# Designing a minibinder for a Paenibacillaceae PriCT-2 domain-containing protein

Target, a PriCT-2 domain-containing protein from Paenibacillaceae: MRSLWKHRFDIVALLAYIDPAYLTYQEWLNVGMALKYEGYTASDWDEWSKRDMARYHPGECFKKWTTFEGTGGKPITGATITQMAKDNGWLPRSGTEDRELGLGR

Starting binder: QDREERRRAAISKIIRFFFRMLGERGILPQLPPSEIPRIRALMHAEARRLLERNPELVSRFLRDVSAAAYDAARQAFERFLRKLERALQ

Co-folded model of the target and the binder:
Amino acid sequence: MRSLWKHRFDIVALLAYIDPAYLTYQEWLNVGMALKYEGYTASDWDEWSKRDMARYHPGECFKKWTTFEGTGGKPITGATITQMAKDNGWLPRSGTEDRELGLGR
Amino acid sequence: QDREERRRAAISKIIRFFFRMLGERGILPQLPPSEIPRIRALMHAEARRLLERNPELVSRFLRDVSAAAYDAARQAFERFLRKLERALQ
């Protein structure tokens, strides 16, 4: 029996490897867009964004979230968050985080 | 382009290079996941120091990494490694 709850929790767990204080503005927006694409909430993005105490402003995430319309070319997906976590020291464990990337792997 | 944003982007590339080097040396899999945030903070300190002493490298990291930028990043990585090795003793 499969639990979708665990998959959502795993993506948020990857945010622990990504410190928003060290991101550019565009990288920060990309995290928000990826979370929205994967069905997370503006609160998830806002809670993580609070780690950047120098730039965090209450309400900004919620306002920006409404502008993520999904128009244009290729969407920014959870794969963006996965890659950012890898670039910051996360090692995928065999057989868990790889299935979304691993068809033919 | 905002000077702070350019600096953040350059640091991100240096950190990515540092973690890649740790992976290539087989060190990264040996590190407890709980230590990664502290290790990342040490990497950031070294990357910041590199760019403060060599502000011209910011643009070189942002466009295409030149041979000089790679040499500077490698030297900073070796200083970071010595700090990491002392911390592990």
């Amino acid at each position: 029996m499969r639990s979708l709850w665990k998959h959502r929790f795993d993506i948020v767990a990857l945010l622990a490897y990504i410190d928003p204080a060290y991101l550019t503005y565009q990288e920060w927006l990309n995290v928000g867009m990826a979370l929205k694409y994967e069905g997370y909430t503006a609160s998830d993005w806002d809670e993580w964004s609070k780690r950047d105490m120098a730039r965090y402003h209450p309400g900004e995430c919620f306002k920006k979230w409404t502008t993520f319309e999904g128009t244009g070319g290729k969407p920014i997906t959870g794969a963006t968050i996965t890659q950012m976590a890898k670039d910051n020291g996360w090692l995928p464990r065999s057989g868990t985080e790889d299935r979304e990337l691993g068809l033919g792997r | 382009q905002d000077r702070e944003e350019r600096r953040r982007a350059a640091i991100s590339k240096i950190i990515r290079f540092f973690f890649r080097m740790l992976g290539e040396r087989g060190i990264l899999p040996q590190l407890p996941p709980s230590e990664i945030p502290r290790i990342r903070a040490l990497m950031h300190a070294e990357a910041r120091r590199l760019l403060e002493r060599n502000p011209e490298l910011v643009s070189r990291f942002l466009r295409d990494v030149s041979a000089a930028a790679y040499d500077a990043a490698r030297q900073a990585f070796e200083r970071f490694l010595r700090k990491l090795e002392r911390a592990l003793q």

Every structure and outcome here comes from computer prediction, and none has been measured in the laboratory.

## The binder's loop and the start of helix 2

Q: The binder's Pro29 sits in a loop, against the target's Leu91. What does mutating Pro29 to Val do?

A: Predicted binding is about the same, so Pro29 stays. Valine also rests on Leu91, and either small nonpolar side chain seems to serve.

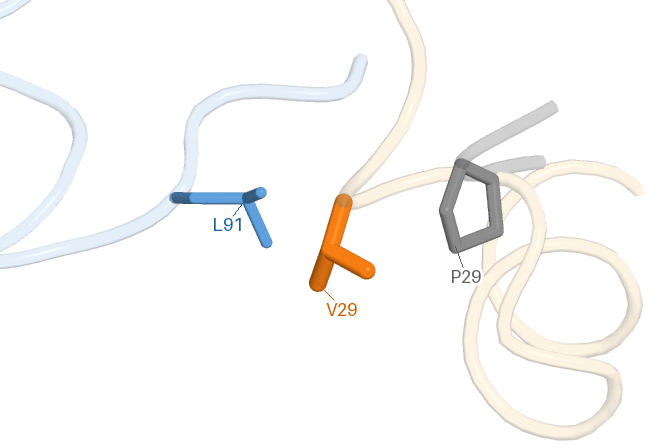
Pro29 to Val beside Leu91, with the old side chain gray, the new one orange and the target's residues blue. The close-ups each come from a single predicted structure, whose polar contacts are dashed; the discussion ignores those that don't recur across predictions.

Q: Pro33, in the binder's helix 2, only grazes the target's Tyr17. What about Pro33 to Glu?

A: No real change is predicted, and proline is kept. Glutamate lies against Tyr17 and hydrogen-bonds to it, but such a bond may merely replace one with water.

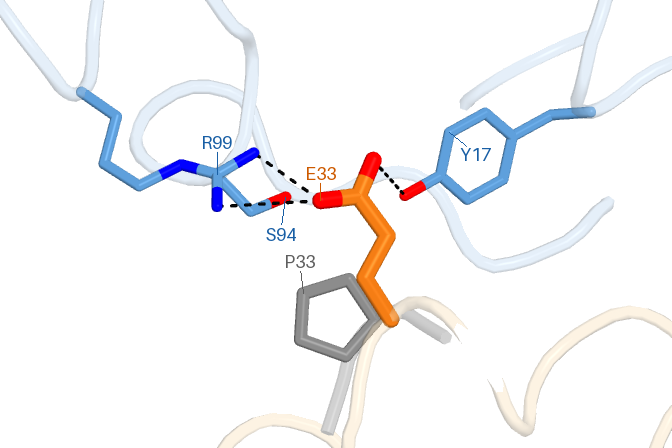
Pro33 to Glu, with the target's Tyr17, Ser94 and Arg99.

## Helix 1 and the loop after it

Q: In the binder's helix 1, Arg8 lies against the target's Arg55 despite their like charges, and Ser12 brushes the target's Tyr22 and Glu27. What follows from Arg8 to Met with Ser12 to Tyr?

A: Predicted binding is weaker, and both mutations are dropped. The variant cannot be placed reliably on the target. Tyrosine may crowd the interface, or the arginine may be missed.

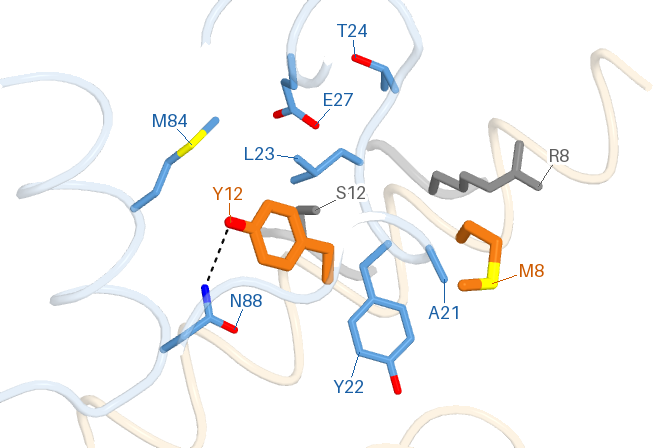
Arg8 to Met and Ser12 to Tyr, with target residues including Tyr22, Thr24 and Glu27.

Q: The binder's Arg16 forms a salt bridge with the target's Asp87, while its loop residue Leu28 touches the target's Leu91. How does Arg16 to Tyr with Leu28 to Pro fare?

A: This pair is expected to hurt badly and is discarded. No dependable binding arrangement emerges. Tyrosine removes a charge facing an acid, and proline restricts the loop, so either could be responsible.

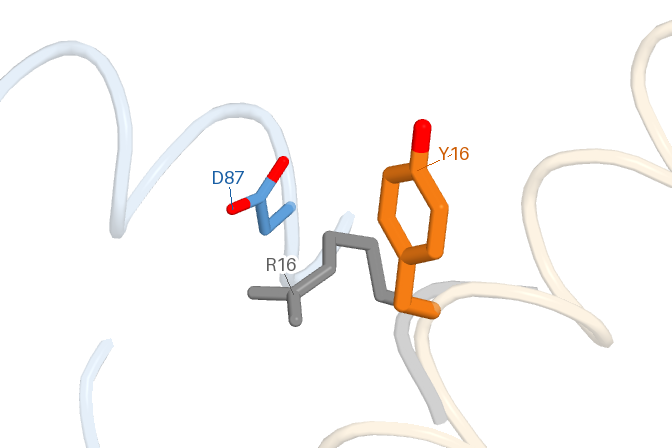
Arg16 to Tyr near the target's Asp87, laid onto the earlier design's pose.

Q: The binder's Arg8 still sits against the target's positive Arg55. What if the only mutation is Arg8 to Glu?

A: Predicted binding is much weaker, so Arg8 remains. Opposite charges ought to attract, yet the variant has no clear placement. Arginine's reach or shape may matter more than the apparent repulsion.

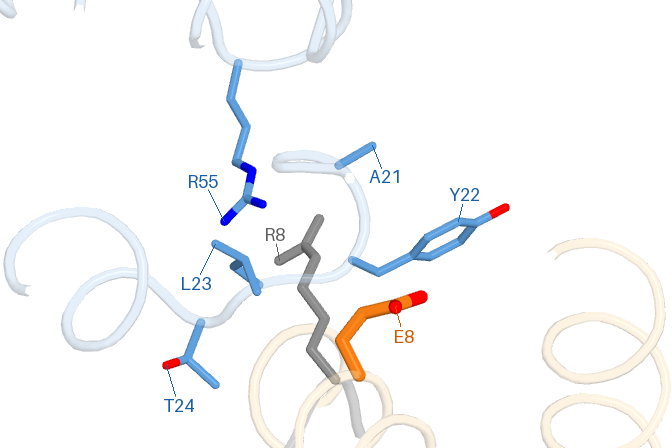
Arg8 to Glu near the target's Tyr22 and Arg55, laid onto the earlier design's pose.

Q: Phe19 of the binder's helix 1 covers the target's Asn88 and Gly89. What happens with Phe19 to Met?

A: The mutation is expected to hurt greatly, and Phe19 is retained. The docking becomes uncertain. Glycine leaves the target's backbone exposed, and a flat ring probably covers it better than a flexible chain.

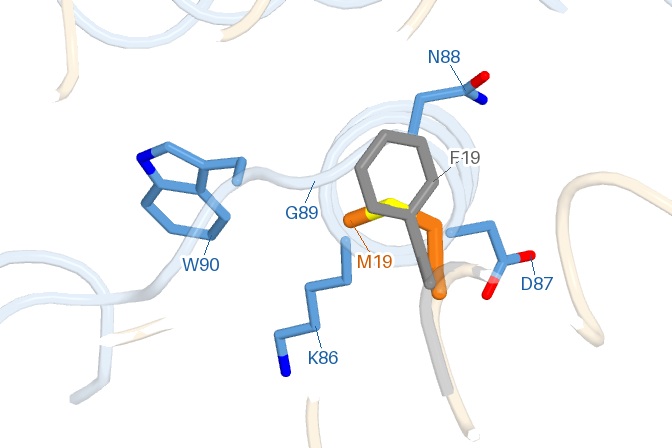
Phe19 to Met near the target's Asp87, Asn88 and Gly89, laid onto the earlier design's pose.

Q: The binder's Arg16 both touches and pairs its charge with the target's Asp87. What comes of Arg16 to Lys?

A: Predicted binding is stronger, making this the best design so far. Lysine stays against Asp87 and keeps the positive charge, although the salt bridge disappears. The contacts do not explain the gain.

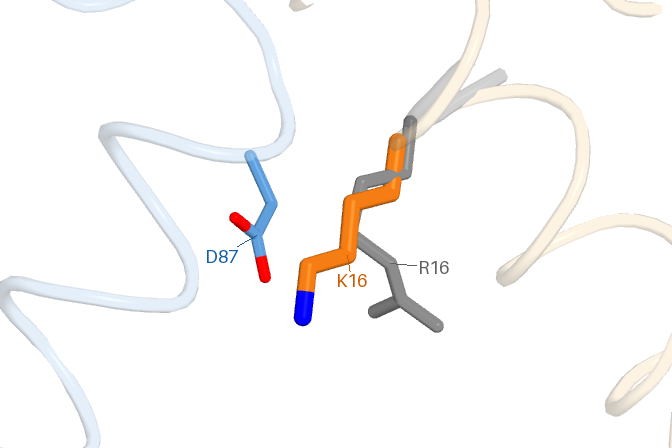
Arg16 to Lys beside the target's Asp87.

## Helix 2, with a position in helix 4

Q: The binder's His44, in helix 2, rests on the target's Tyr22, while its Tyr70, in helix 4, has no lasting target contact. What about His44 to Arg with Tyr70 to Glu?

A: The pair is expected to help greatly, and both mutations join Lys16 in the best design so far. Arg44 still lies on Tyr22 and reaches the target's Asp19 in a salt bridge. The binder's Arg8 and Ile11 now touch Tyr22 too, and its Arg48 hydrogen-bonds to it, while its Glu5 leaves the target's Thr24 and Tyr25. Glu70 makes no steady contact. Closer enclosure of Tyr22 is a plausible reason, but neither mutation can be credited separately.

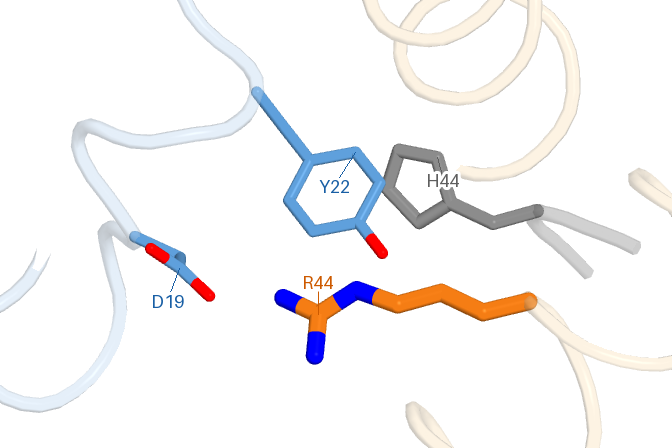
His44 to Arg, with the target's Asp19 and Tyr22.

Q: The binder's Ile36 is set against the target's Tyr17 and Gly89. How does Ile36 to His do?

A: Predicted binding is weaker, and Ile36 stays. Histidine touches and hydrogen-bonds to Tyr17 but loses Gly89. The binder's Arg40 now contacts the target's Asn88 without its former backbone hydrogen bond, and the Arg44 bridge to the target's Asp19 is gone. A ring here may unsettle the rest of helix 2.

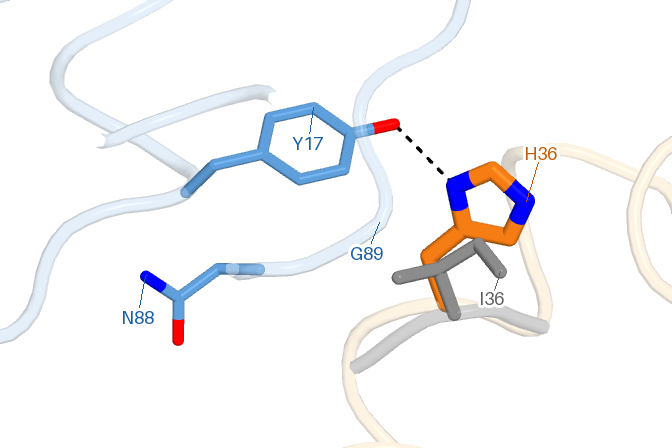
Ile36 to His, with the target's Tyr17, Asn88 and Gly89.

Q: The binder's Arg40 lies along the target's Tyr17 and hydrogen-bonds to the backbone of the target's Asn88. What does Arg40 to Phe do?

A: A large loss of binding is predicted, so arginine is kept. The variant finds no reliable position. Phenylalanine could lie against a tyrosine, but its side chain cannot donate the hydrogen bond that probably anchors this helix.

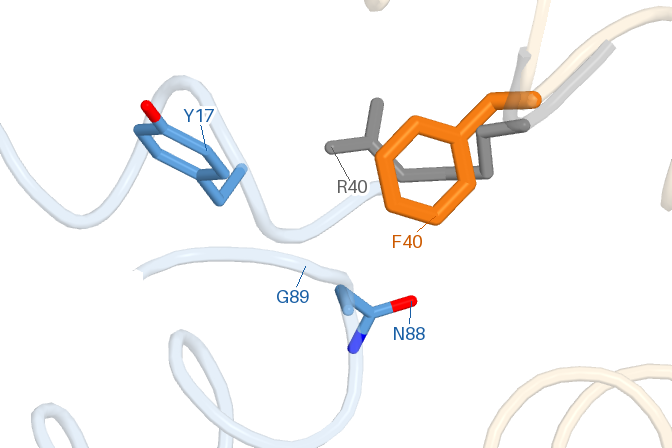
Arg40 to Phe near the target's Tyr17, Asn88 and Gly89, laid onto the earlier design's pose.

Q: Back at the binder's contact with the target's Tyr17 and Gly89, what is the effect of Ile36 to Phe?

A: It is expected to hurt severely and is set aside. How this variant would sit is unclear. Taken with histidine, it suggests that the space suits isoleucine's branched shape better than a ring.

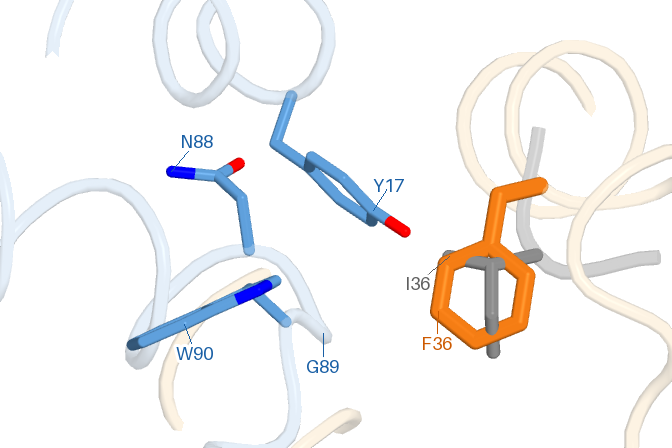
Ile36 to Phe, with the target's Tyr17, Asn88, Gly89 and Trp90.

## Across helices 1 and 2

Q: The binder's Arg8 now touches the target's Tyr22 and remains near the target's Arg55. What about Arg8 to Trp?

A: Predicted binding is far weaker, leaving Arg8 in place. Tryptophan contacts both residues, and the binder's Ser12 and Arg44 gain hydrogen bonds to Tyr22, the former to its backbone. These contacts do not account for the loss, though every replacement tried at position 8 gives up a long, positive side chain.

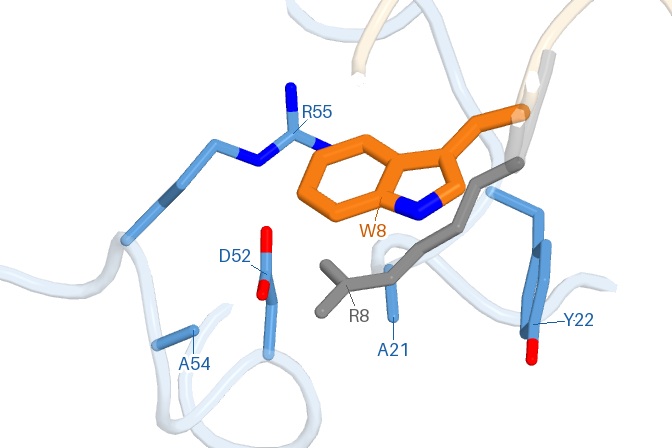
Arg8 to Trp, with target residues including Ala21, Tyr22 and Arg55.

Q: The binder's Pro33 skims the target's Tyr17 and Arg93, and its Ile36 meets the target's Tyr17 and Gly89. What follows from Pro33 to Phe with Ile36 to Val?

A: Together they are expected to hurt a great deal, and neither is kept. The complex is too uncertain to read. Valine may underfill the space, or phenylalanine may intrude beside it.

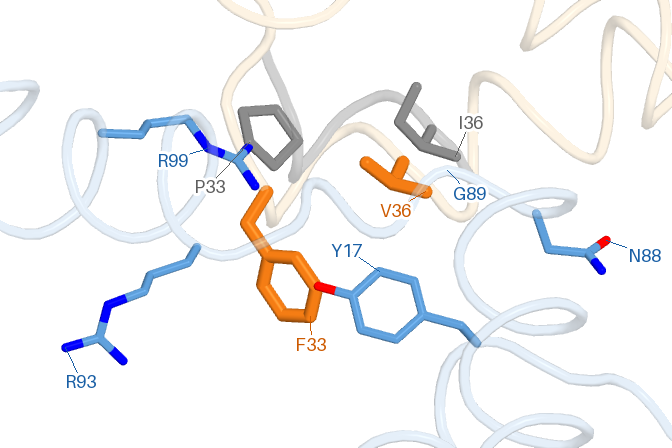
Pro33 to Phe and Ile36 to Val, with target residues including Tyr17, Gly89 and Arg93.

Q: The binder's Ser12 makes only slight contact with the target's Tyr22. What happens with Ser12 to Gly?

A: This is expected to help, and Gly12 enters the best design so far. Glycine itself hardly meets Tyr22, but other binder residues gain contacts: Ala9 with the target's Thr24, Phe19 with its Asp87, and Lys13 with its Glu27 through a salt bridge. The hydrogen bond from the binder's Arg48 to Tyr22 is lost. Glycine usually destabilizes a helix, but here removing the side chain may let helix 1 settle closer.

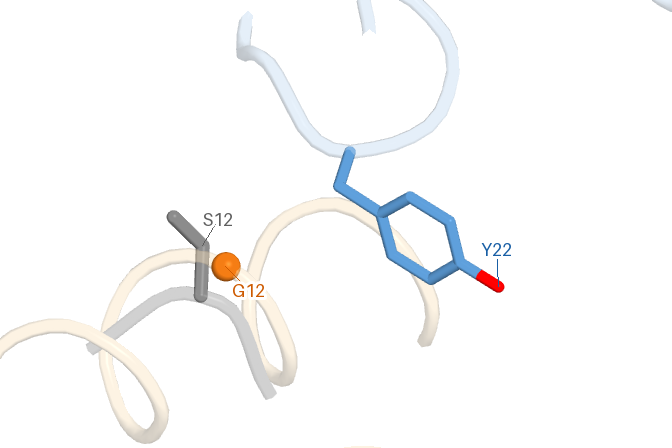
Ser12 to Gly beside the target's Tyr22.

Q: The binder's Arg40 holds the target's Tyr17 and Asn88 backbone, and its Arg44 lies on the target's Tyr22. How does Arg40 to Glu with Arg44 to Tyr fare?

A: Predicted binding falls sharply, so both arginines stay. No trustworthy arrangement is found. Glutamate cannot supply Arg40's hydrogen bond, which fits the phenylalanine result, but the tyrosine's share is unknown.

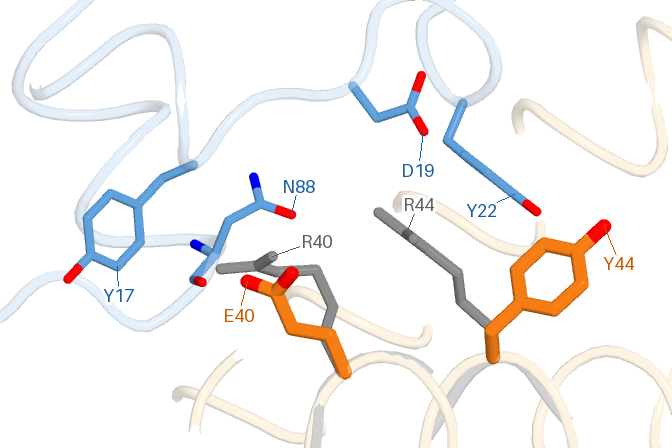
Arg40 to Glu and Arg44 to Tyr near the target's Tyr17, Asp19, Tyr22 and Asn88, laid onto the earlier design's pose.

Q: The binder's Gly12 and Pro33 lightly touch the target's Tyr22 and Tyr17, respectively. What about Gly12 to Thr with Pro33 to Phe?

A: Much weaker binding is predicted, and the variant is dropped. Its placement is unresolved. Threonine restores bulk where removing it was favored, but Phe33 also appeared in an earlier unfavorable pair, so either may be at fault.

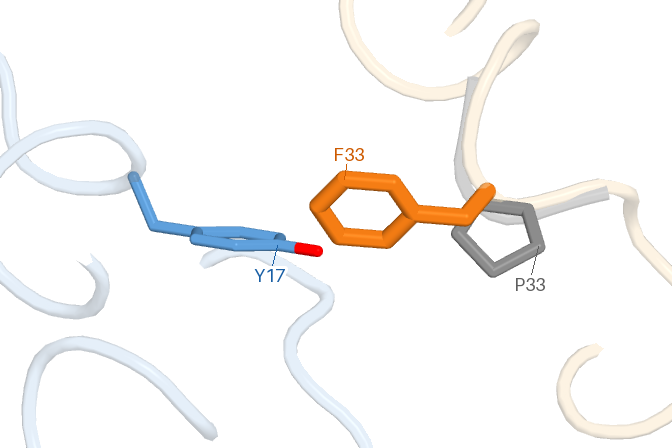
Pro33 to Phe near the target's Tyr17, laid onto the earlier design's pose.

Q: The binder's Glu5 forms a salt bridge with the target's Arg55, and its Arg40 spans the target's Tyr17 and Asn88. What comes of Glu5 to Tyr with Arg40 to Leu?

A: The combination is expected to hurt heavily and is not carried forward. The docking is again uncertain. Neither side chain can reproduce the old polar interaction, and since position 40 was already sensitive alone, little can be concluded about Glu5.

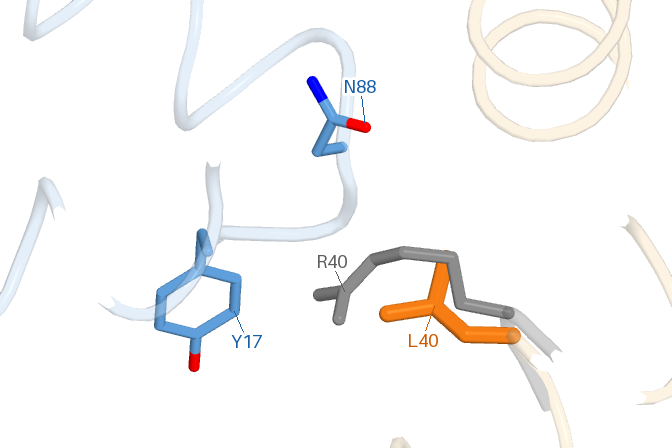
Arg40 to Leu near the target's Tyr17 and Asn88, laid onto the earlier design's pose.

## Around the target's Thr24 and Tyr22

Q: Leu62, in the binder's helix 3, just reaches the target's Thr24. What does Leu62 to Ala do?

A: Predicted binding is much weaker, so Leu62 remains. Alanine has no steady target contact, and the binder's Ala9 also loses Thr24. Leucine may support the helical bundle that holds helix 1 in position.

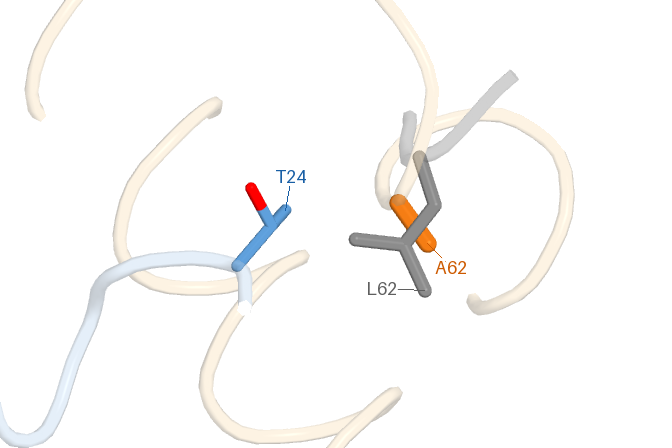
Leu62 to Ala near the target's Thr24.

Q: The binder's Arg44 lies on the target's Tyr22, currently without a salt bridge. What about Arg44 to Lys?

A: Predicted binding is essentially unchanged, and Arg44 stays. Lysine keeps the Tyr22 contact and bridges to the target's Asp19. Either long, positive side chain seems suitable, and the bridge brings no evident gain.

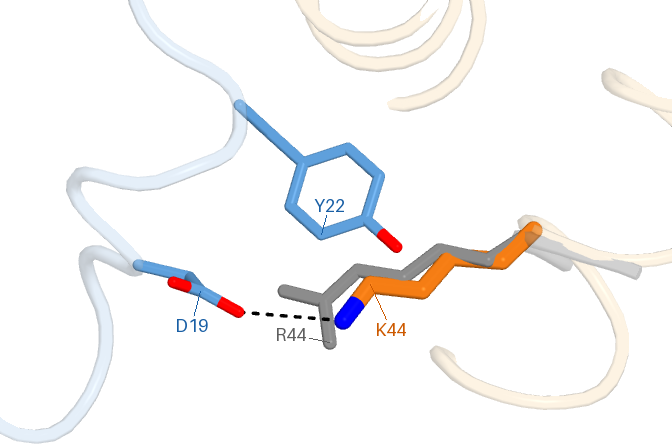
Arg44 to Lys, with the target's Asp19 and Tyr22.

## The whole interface

The best design overall carries Ser12 to Gly, Arg16 to Lys, His44 to Arg and Tyr70 to Glu. Its interface is modelled with confidence, and its predicted binding is much stronger than that of the starting binder.

Final binder: QDREERRRAAIGKIIKFFFRMLGERGILPQLPPSEIPRIRALMRAEARRLLERNPELVSRFLRDVSAAAEDAARQAFERFLRKLERALQ

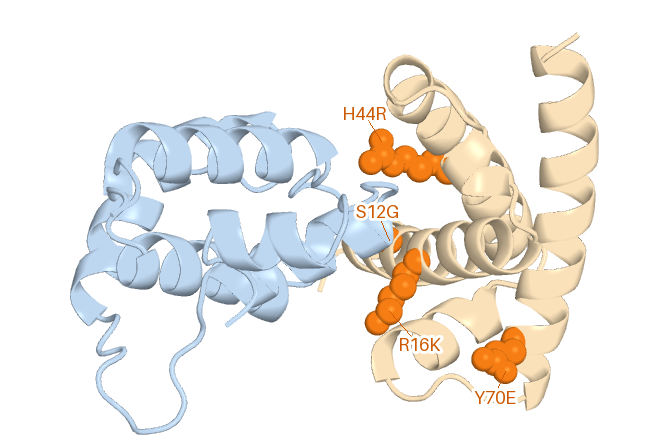
The final complex, with the target pale blue, the binder pale orange and the side chains that differ from the start as orange spheres.

Around the target's Tyr22, the predictions favor a binder with arginine at 8, arginine or lysine at 44, and glycine at 12, with Ile11 adding contact. At the target's Tyr17, Asn88 and Gly89, they favor isoleucine at 36, an arginine at 40 that can hydrogen-bond to backbone, and a flat phenylalanine at 19. Lysine is preferred to arginine at 16, facing the target's Asp87, and Leu62 appears to provide support. The binder's Glu5 and Lys13 pair with the target's Arg55 and Glu27, and its Leu28 and Pro29 cover the target's Leu91, though their individual worth is not established. Position 29 tolerates valine, and position 33 glutamate.

The predictions argue against replacing the binder's Arg8, Phe19 or Arg40, putting a ring at 36, trimming Leu62 and, less certainly, adding bulk at 12 or 33. They favor a close overall fit, since an extra hydrogen bond or salt bridge does not by itself mean stronger predicted binding.